The site on this putative phage DNA packaging-like protein poses a mixed chemical problem. Its helices expose leucines, an isoleucine and a tryptophan among small polar side chains, while the neighbouring loops are largely acidic. An antibody Fv must cover the nonpolar surface while accommodating the polar and charged groups around it. All structures and binding effects described here are computed predictions, and none has been measured.

Target: MILTVDEVKDFLKIDHEYDNQLIYSLIIAAENYIKNATGIEFDDSNELAKLAVKILVSHWYENREINTDKSSKLSFSIDAILTQLKYCYESNIKIEDD

Starting Fv: VH: DVQLQESGPSLVKPSQTLSLTCSVTGDSITSRYWSWIRKFPGNRLEYMGYVIFNGATFYNPSLKSRISITRDTSKNQYYLDLNSVTTEDTATYYCANETLEYWGQGTLVTVSA VL: DIVLTQSPATLSVTPGNSVSLSCRASQSVKKEVHWYQQKSHESPRLLIKYASESVSGIPSRFSGSGSGTDFTLSINSVETEDFGMYFCQQNDNLISTFGGGTKLEIK

The two are predicted to dock like this:
């Protein structure tokens, strides 16, 4: 996993056990989102991938209980981070293969 | 106040796809996560999988690629598809919320030639 | 895959007596064990969550204890309405699993 449940709980300041399975599910969903967008399966050694997971999980966790009368918009484009992740991977391959 | 209700056929032939609907009232299926469970003859319960609020799905490895859970947020319904069924898939199927506090009444699906 | 072993498979009790049902996990599940009652022709009913936490609307004669691998559901002064099946369930960062059940029946 790019991040663990405990690392995400620490980042989100969660001090209870009631959302552990949901957080686990969100981390996996974030990893799949990144893999589908970049074609690359990252691990915990990539700091930009960690940032992408934190952003995705933070956004989804904030919206985990839908309230249609309230809007919480995360005005953040993940696309720029995903482009950087793909570029960094491709650059590393070129350097190592050359 | 949350209510779940399963619907679908009670008889399915081997090799066909078992398809069930869970209709939810009193809560939104875009909140947290929603589950499918089945109970075999002989009182063995199996957790089949779940869908979370953003549409991501998670499946019991024992069902491999036979299971698919989908949803229609406009109808507040989520669905179970189980492909290539055999007589061993005969069970009572339940939908349930995240905490398994609210369950549907269950629907018996018999797989028989 | 986390296996939950419930014992005994059947427990015969005279109403008014107290009983304990065991659930043992094949590995630590911390406090992620939940207990359910299922009577004939009914859906499962949540009794105890997170090993020992009470659930609204459940009689106080039901209580739970344990952590790690060993868990117990206790029913003080069993009533006739308590007869049926009892299941434990784990939900510790894996696909949830259920125990095989304990049938509580009148002696």
């Amino acid at each position: 996993m790019i991040l663990t449940v405990d690392e995400v709980k620490d980042f989100l300041k969660i001090d209870h056990e009631y959302d552990n399975q949901l957080i686990y599910s969100l981390i996996i969903a974030a990893e799949n989102y990144i893999k589908n967008a970049t074609g690359i399966e990252f691990d915990d050694s990539n700091e930009l991938a960690k940032l992408a997971v934190k952003i995705l999980v933070s956004h989804w966790y904030e919206n985990r209980e839908i309230n249609t009368d309230k809007s919480s918009k995360l005005s953040f484009s993940i696309d720029a981070i995903l482009t950087q992740l793909k570029y960094c991977y491709e650059s590393n391959i070129k350097i190592e293969d050359d | 106040d949350v209510q779940l209700q399963e619907s679908g056929p009670s008889l399915v032939k081997p090799s066909q796809t078992l398809s069930l609907t869970c209709s939810v009232t009193g809560d939104s299926i875009t909140s947290r996560y929603w589950s499918w469970i089945r109970k075999f003859p002989g009182n063995r319960l199996e957790y089949m999988g779940y869908v979370i609020f953003n549409g991501a799905t998670f499946y019991n490895p024992s069902l491999k690629s036979r299971i698919s859970i989908t949803r229609d947020t406009s109808k507040n319904q989520y669905y179970l598809d189980l492909n290539s069924v055999t007589t061993e898939d005969t069970a009572t199927y339940y939908c349930a919320n995240e905490t398994l506090e609210y369950w549907g009444q269950g629907t018996l699906v018999t797989v028989s030639a | 895959d986390i296996v939950l072993t419930q014992s005994p498979a059947t427990l015969s009790v005279t109403p008014g007596n107290s009983v304990s049902l065991s659930c043992r996990a094949s590995q630590s599940v911390k406090k992620e064990v939940h207990w359910y009652q299922q009577k004939s022709h009914e859906s499962p009913r949540l009794l105890i969550k997170y090993a020992s936490e009470s659930v609204s609307g459940i009689p106080s004669r039901f209580s739970g204890s344990g952590s790690g691998t060993d868990f117990t559901l206790s029913i003080n002064s069993v009533e006739t309405e308590d007869f049926g099946m009892y299941f434990c369930q784990q939900n510790d960062n894996l696909i949830s699993t259920f125990g095989g059940g304990t049938k509580l029946e009148i002696k």

Numbering is sequential along each chain. Antibody residues are marked VH or VL, and unmarked residues belong to the target. Each mutant is built on and compared with the template, the best design so far.

## Mutant 1

The starting design receives VH Y50I, F53Y and E98I. VH Tyr50 hydrogen-bonds to Gln21 and Ser25, VH Phe53 rests against Leu22, Leu26, Trp60 and Arg64, and VH Glu98 lies near the like-charged Asp19. The mutant scores far below the template. It has no reliable pose, but lost hydrogen bonds or a hydroxyl in a mostly nonpolar patch could be responsible.

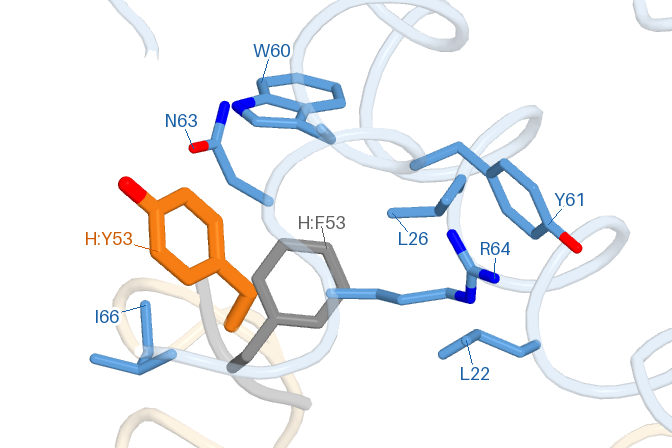
VH F53Y overlaid on the template's pose near Leu22, Leu26 and Trp60, with the old side chain gray, the new one orange and target residues blue. Throughout, dashed lines are the polar contacts of just the one model drawn; a bond that most other predictions lack is treated as absent in the text.

## Mutant 2

VH Y50H, N54L and F58P alter three CDR-H2 contacts: VH Tyr50 with Gln21 and Ser25, VH Asn54 with Trp60, and VH Phe58 with Ser25 and Ile28. This combination scores below the template. VH Leu54 still meets Trp60, but VH His50 hydrogen-bonds only to Ser25, VH Pro58 misses Ile28, and VH Arg32 loses Glu65. These losses may outweigh a new salt bridge from VL Lys30 to Asp6.

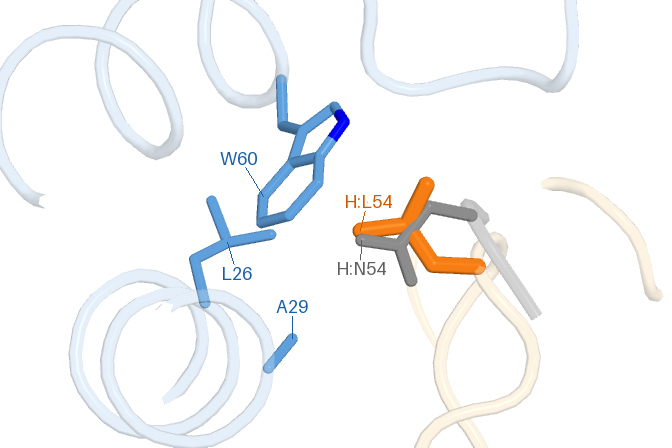
VH N54L beside Leu26, Ala29 and Trp60.

## Mutant 3

VH N54L is paired with A56N, where the old residues touch Trp60 and graze Ala29, respectively. The pair scores above the template and is carried forward. VH Leu54 now spans Leu26 and Trp60, and VH Asn56 packs against Ala29. Fuller coverage of this nonpolar surface is the likely benefit, although the two contributions cannot be separated.

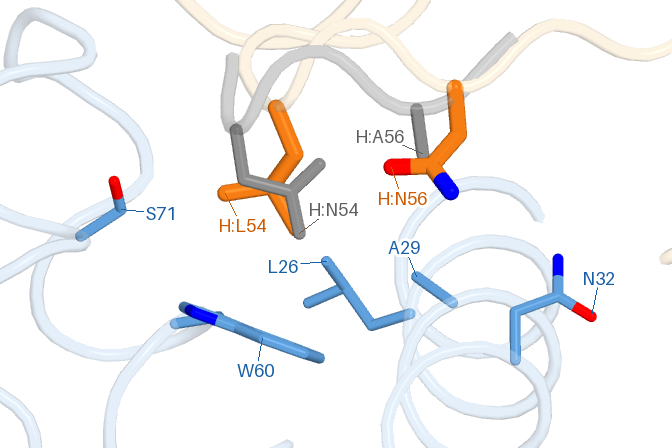
VH N54L and A56N with Leu26, Ala29, Asn32 and Trp60.

## Mutant 4

VH Y33I is combined with VL K30R and E32D. VH Tyr33 lies against Gln21 and Leu22, VL Lys30 only brushes Asp6 and Glu17, and VL Glu32 sits close to Glu17. Scoring above the template, this mutant replaces it.

VH Ile33 keeps both contacts, VL Arg30 forms salt bridges with Asp6 and Glu17 despite nearby Lys9, and the shorter VL Asp32 hardly reaches Glu17. VH Tyr47 gains a hydrogen bond to Gln21 and VL Leu94 meets Tyr24 and Ile28, while VH Arg32 loses Glu65. Better charge pairing and a closer fit may both contribute.

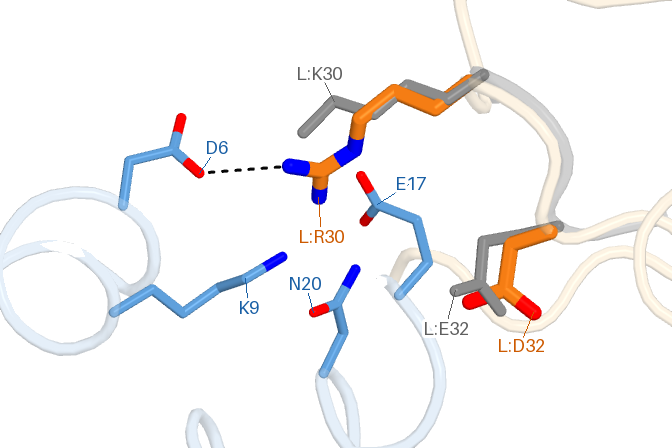
VL K30R and E32D with Asp6, Lys9, Glu17 and Asn20.

## Mutant 5

VH S31R replaces a serine touching Glu65, and VH I33Y restores tyrosine against Gln21 and Leu22. The result scores below the template. VH Arg31 forms a salt bridge with Glu65 and VH Tyr33 hydrogen-bonds to Gln21, but the bonds from VH Tyr47 to Gln21 and VH Tyr50 to Ser25 disappear. The larger ring may disturb its neighbours.

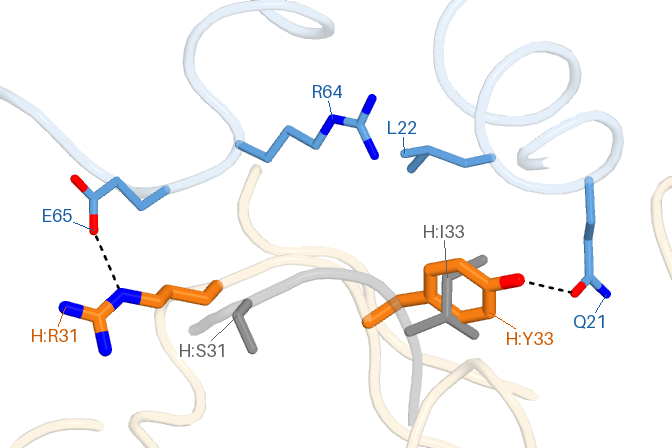
VH I33Y and S31R with Gln21, Leu22, Arg64 and Glu65.

## Mutant 6

VH I52L changes a residue packed against Ser25, and VH T99R one with no stable target contact. Together they score far below the template. No dependable pose emerges, so contacts cannot explain the drop.

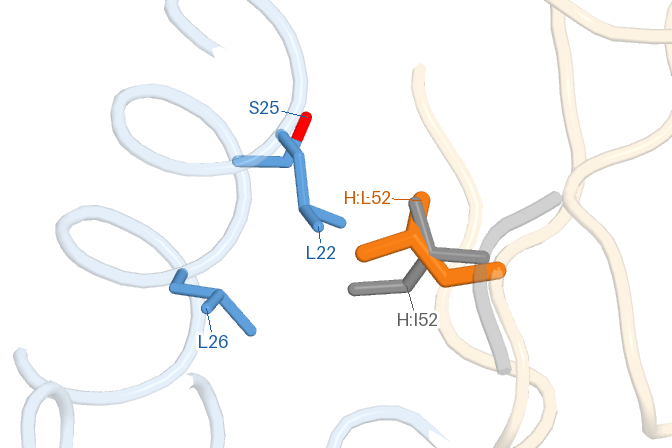
VH I52L overlaid on the template's pose near Leu22, Ser25 and Leu26.

## Mutant 7

The mutations are VH S31R, T57S and T99R. Of the old residues, only VH Ser31 has a steady contact, with Glu65. The mutant scores about level with the template, which is retained. VH Arg31 pairs with Glu65, VH Arg99 reaches Asp19 and Tyr18, and VH Ser57 stays clear of the target. The added salt bridges may merely repay the cost of stripping water from exposed charges.

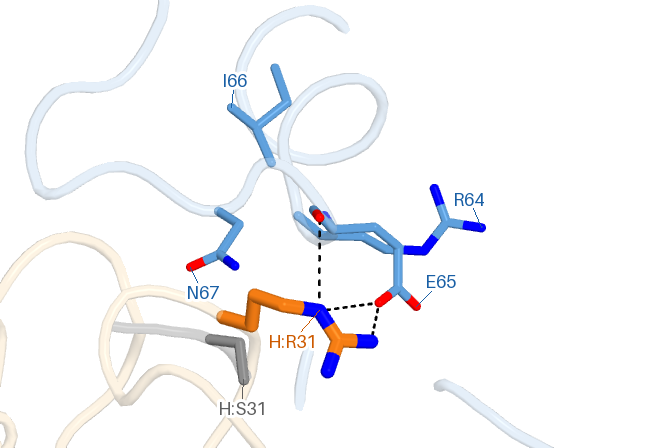
VH S31R with Arg64, Glu65, Ile66 and Asn67.

## Mutant 8

VH F53Y and F58N alter the rings that cover the Leu22, Leu26, Trp60 and Arg64 patch and the Ser25 and Ile28 surface, respectively. This mutant falls far below the template and lacks a trustworthy pose. Both mutations put polar groups against largely nonpolar surfaces, a plausible cause.

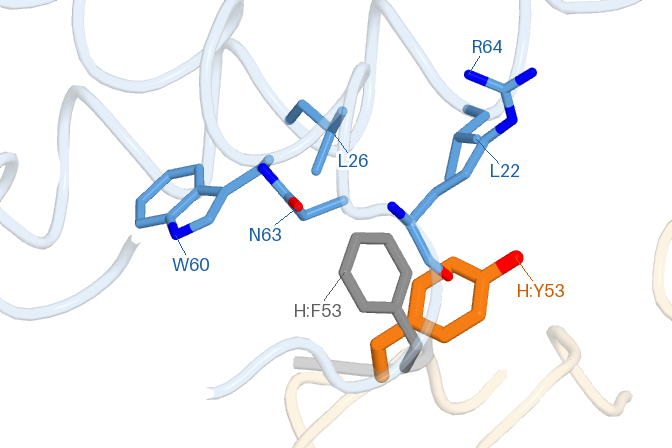
VH F53Y overlaid on the template's pose near Leu22, Leu26, Trp60 and Arg64.

## Mutant 9

VH S31R, I33Y and T99R replace the serine at Glu65, the isoleucine at Gln21 and Leu22, and a threonine without steady contacts. The mutant scores roughly even with the template and is not adopted. VH Arg31 pairs with Glu65 and VH Tyr33 bonds to Gln21, while VH Arg99 takes over Asp19 from VH Arg32 and bonds to the Tyr18 backbone. VH T99R is the only difference from mutant 5, so it appears to compensate in this background.

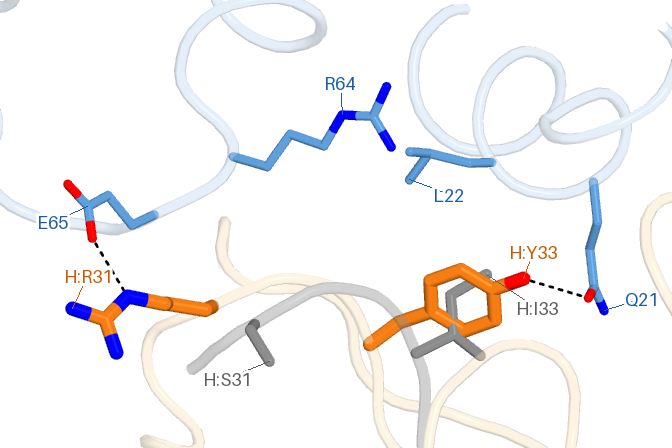
VH I33Y and S31R beside Gln21, Leu22, Arg64 and Glu65.

## Mutant 10

VH I33Y, L54N and N56T change the contacts with Gln21 and Leu22, with Leu26 and Trp60, and with Ala29, in that order. They score far below the template. VH Thr56 keeps Ala29, but VH Tyr33 loses Leu22, and VH Asn54 leaves Leu26 and scarcely reaches Trp60. Reduced nonpolar packing probably contributes, as may lost hydrogen bonds from VH Tyr47 and VL Asn91 to Gln21.

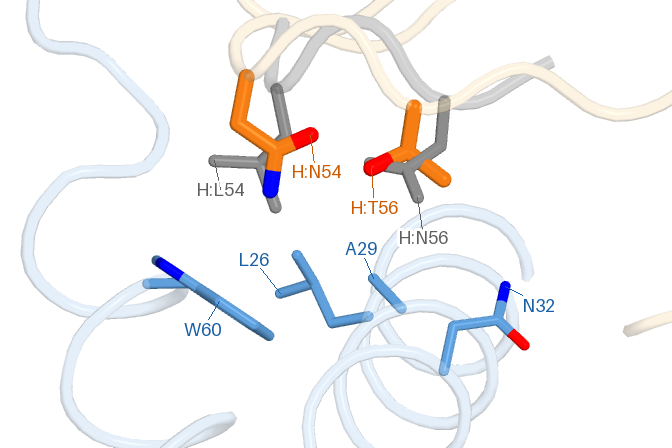
VH L54N and N56T with Leu26, Ala29, Asn32 and Trp60.

## Mutant 11

VH R32K and F58L accompany VL L94G. VH Arg32 pairs with Asp19, VH Phe58 covers Ser25 and Ile28, and VL Leu94 covers Tyr24 and Ile28 while its backbone bonds to Gln21. The score lands far below the template's. VH Lys32 holds no steady contact, VH Leu58 shifts to Tyr24, and VL Gly94 keeps only the backbone bond. Uncovering Ile28 and losing the salt bridge are likely costs.

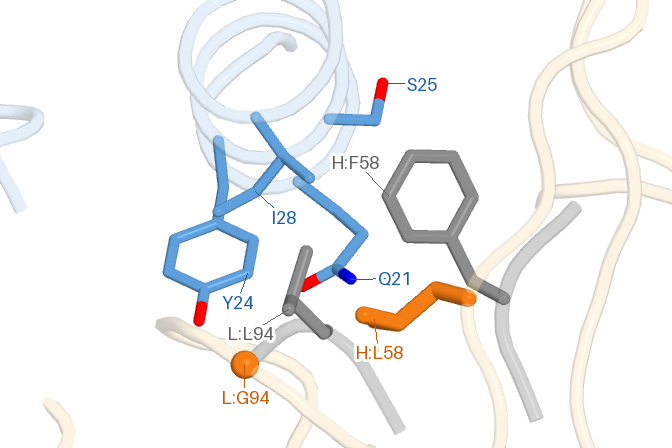
VL L94G and VH F58L with Gln21, Tyr24, Ser25 and Ile28.

## Mutant 12

VH I33F enlarges the residue against Gln21 and Leu22, and VL L94E puts a charge where leucine contacts Gln21, Tyr24 and Ile28. The pair scores below the template. VH Phe33 adds Ser25, but VL Glu94 retains only Tyr24, and VH Phe53 and VH Leu54 lose Leu22 and Leu26, respectively. A carboxylate probably suits the Ile28 surface poorly, and the ring may displace neighbours.

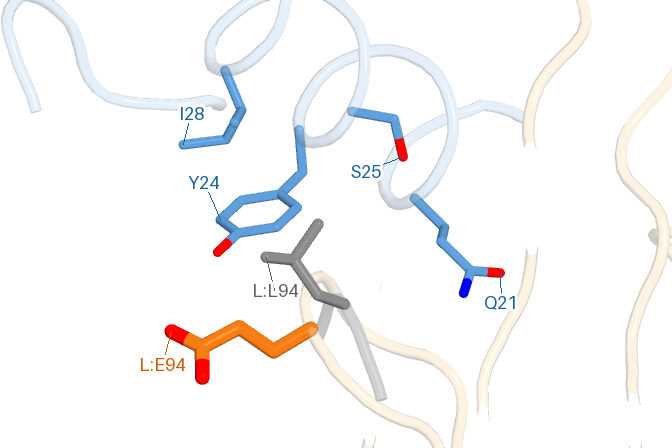
VL L94E with Gln21, Tyr24, Ser25 and Ile28.

## Mutant 13

VH I52Q joins VL D92N and L94M. VH Ile52 touches Ser25, VL Asp92 lies near Glu17, and VL Leu94 contacts Gln21, Tyr24 and Ile28. The three score far below the template, with no reliable pose. Any relief of repulsion at Glu17 may be outweighed by altered packing along the helix.

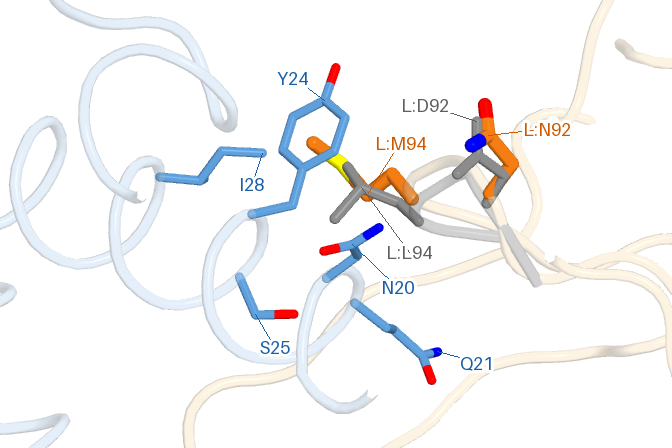
VL L94M and D92N overlaid on the template's pose near Asn20, Gln21, Tyr24 and Ile28.

## Mutant 14

VH I52T, N56M and F58L replace residues resting on Ser25, on Ala29, and on Ser25 and Ile28, respectively. This set scores far below the template. The pose is uncertain, though smaller side chains at VH 52 and 58 could leave gaps around Ser25.

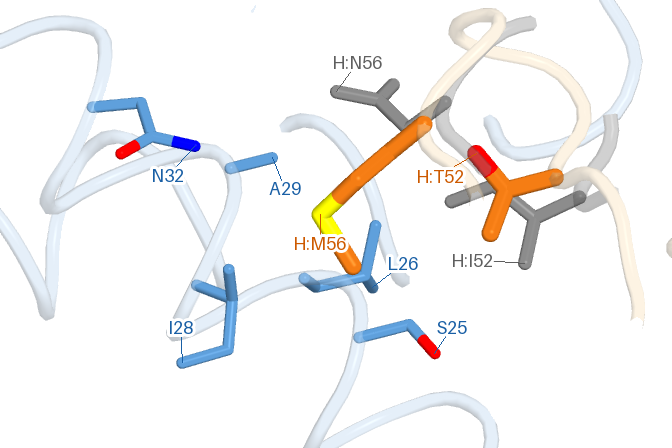
VH N56M and I52T with Ser25, Leu26, Ile28 and Ala29.

## Mutant 15

VH Y50D replaces the tyrosine that touches Gln21 and bonds to Ser25, and VL R30G replaces the arginine paired with Asp6 and Glu17. The mutant scores far below the template and yields no credible pose. Glycine cannot form those salt bridges, and aspartate probably cannot match the tyrosine's reach, so either could be responsible.

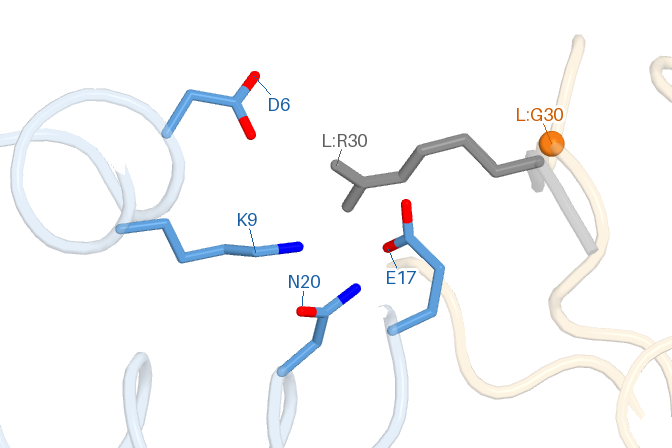
VL R30G overlaid on the template's pose near Asp6, Lys9 and Glu17.

## Mutant 16

VH I33Y and I52L come with VL D92Y. The old residues lie against Gln21 and Leu22, against Ser25, and near Glu17, respectively. Their replacements score below the template. Both VH positions keep their contacts, so VH I52L alone does not preclude a pose, while VL Tyr92 has no steady partner. VH Tyr47 and VH Tyr50 lose contacts with Gln21, and VH Leu54 loses Leu26, suggesting a looser fit.

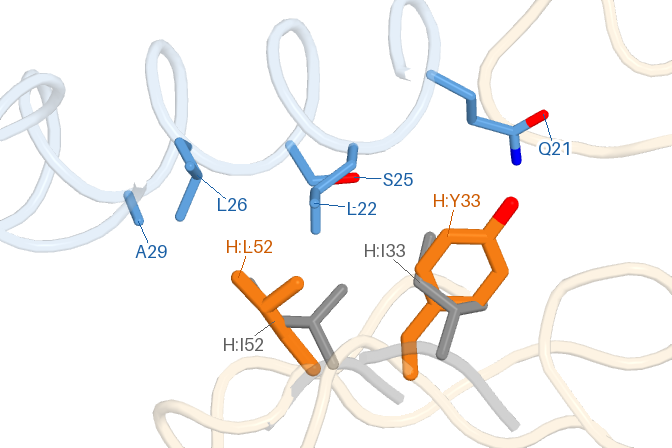
VH I33Y and I52L with Gln21, Leu22, Ser25 and Leu26.

## What the predictions favor

The best design is mutant 4, carrying VH Y33I, N54L and A56N with VL K30R and E32D. It scores far above the starting design, and its predicted interface is moderately confident.

Final Fv: VH: DVQLQESGPSLVKPSQTLSLTCSVTGDSITSRIWSWIRKFPGNRLEYMGYVIFLGNTFYNPSLKSRISITRDTSKNQYYLDLNSVTTEDTATYYCANETLEYWGQGTLVTVSA VL: DIVLTQSPATLSVTPGNSVSLSCRASQSVRKDVHWYQQKSHESPRLLIKYASESVSGIPSRFSGSGSGTDFTLSINSVETEDFGMYFCQQNDNLISTFGGGTKLEIK

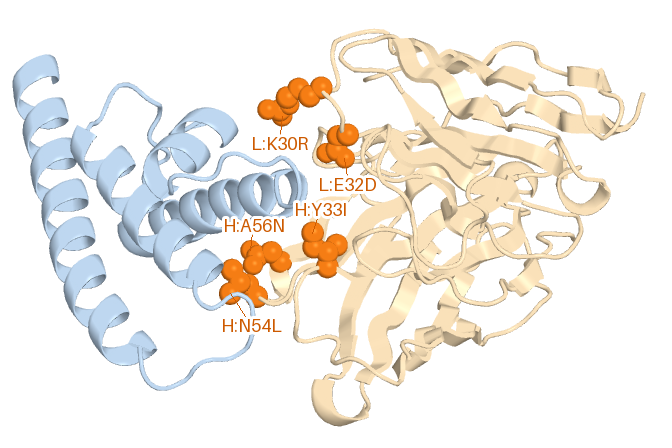
The final complex, with the target pale blue, the Fv pale orange and side chains that differ from the start as orange spheres.

Because mutations were made in groups, preferences at single positions remain inferences. The predictions favor nonpolar cover on the helices: VH Phe53 and VH Leu54 over Leu26 and Trp60, VH Ile52 at Ser25, and VH Phe58 with VL Leu94 over Ile28. VH Asn56 extends the contact to Ala29. Around Gln21, they favor a compact VH Ile33 alongside hydrogen bonds from VH Tyr47, VL Asn91 and the VL Leu94 backbone, with VH Tyr50 bonding to Ser25.

At the acidic edge, the favored arrangement is VL Arg30 between Asp6 and Glu17, a short VL Asp32, and VH Arg32 at Asp19. Extra arginines at VH 31 and 99 add salt bridges without a net predicted gain over this design. The changes to avoid are polar groups at VH 53 or 54, smaller residues at VH 50 or 58, an aromatic ring at VH 33, and replacement of VH Ile52 or VL Leu94.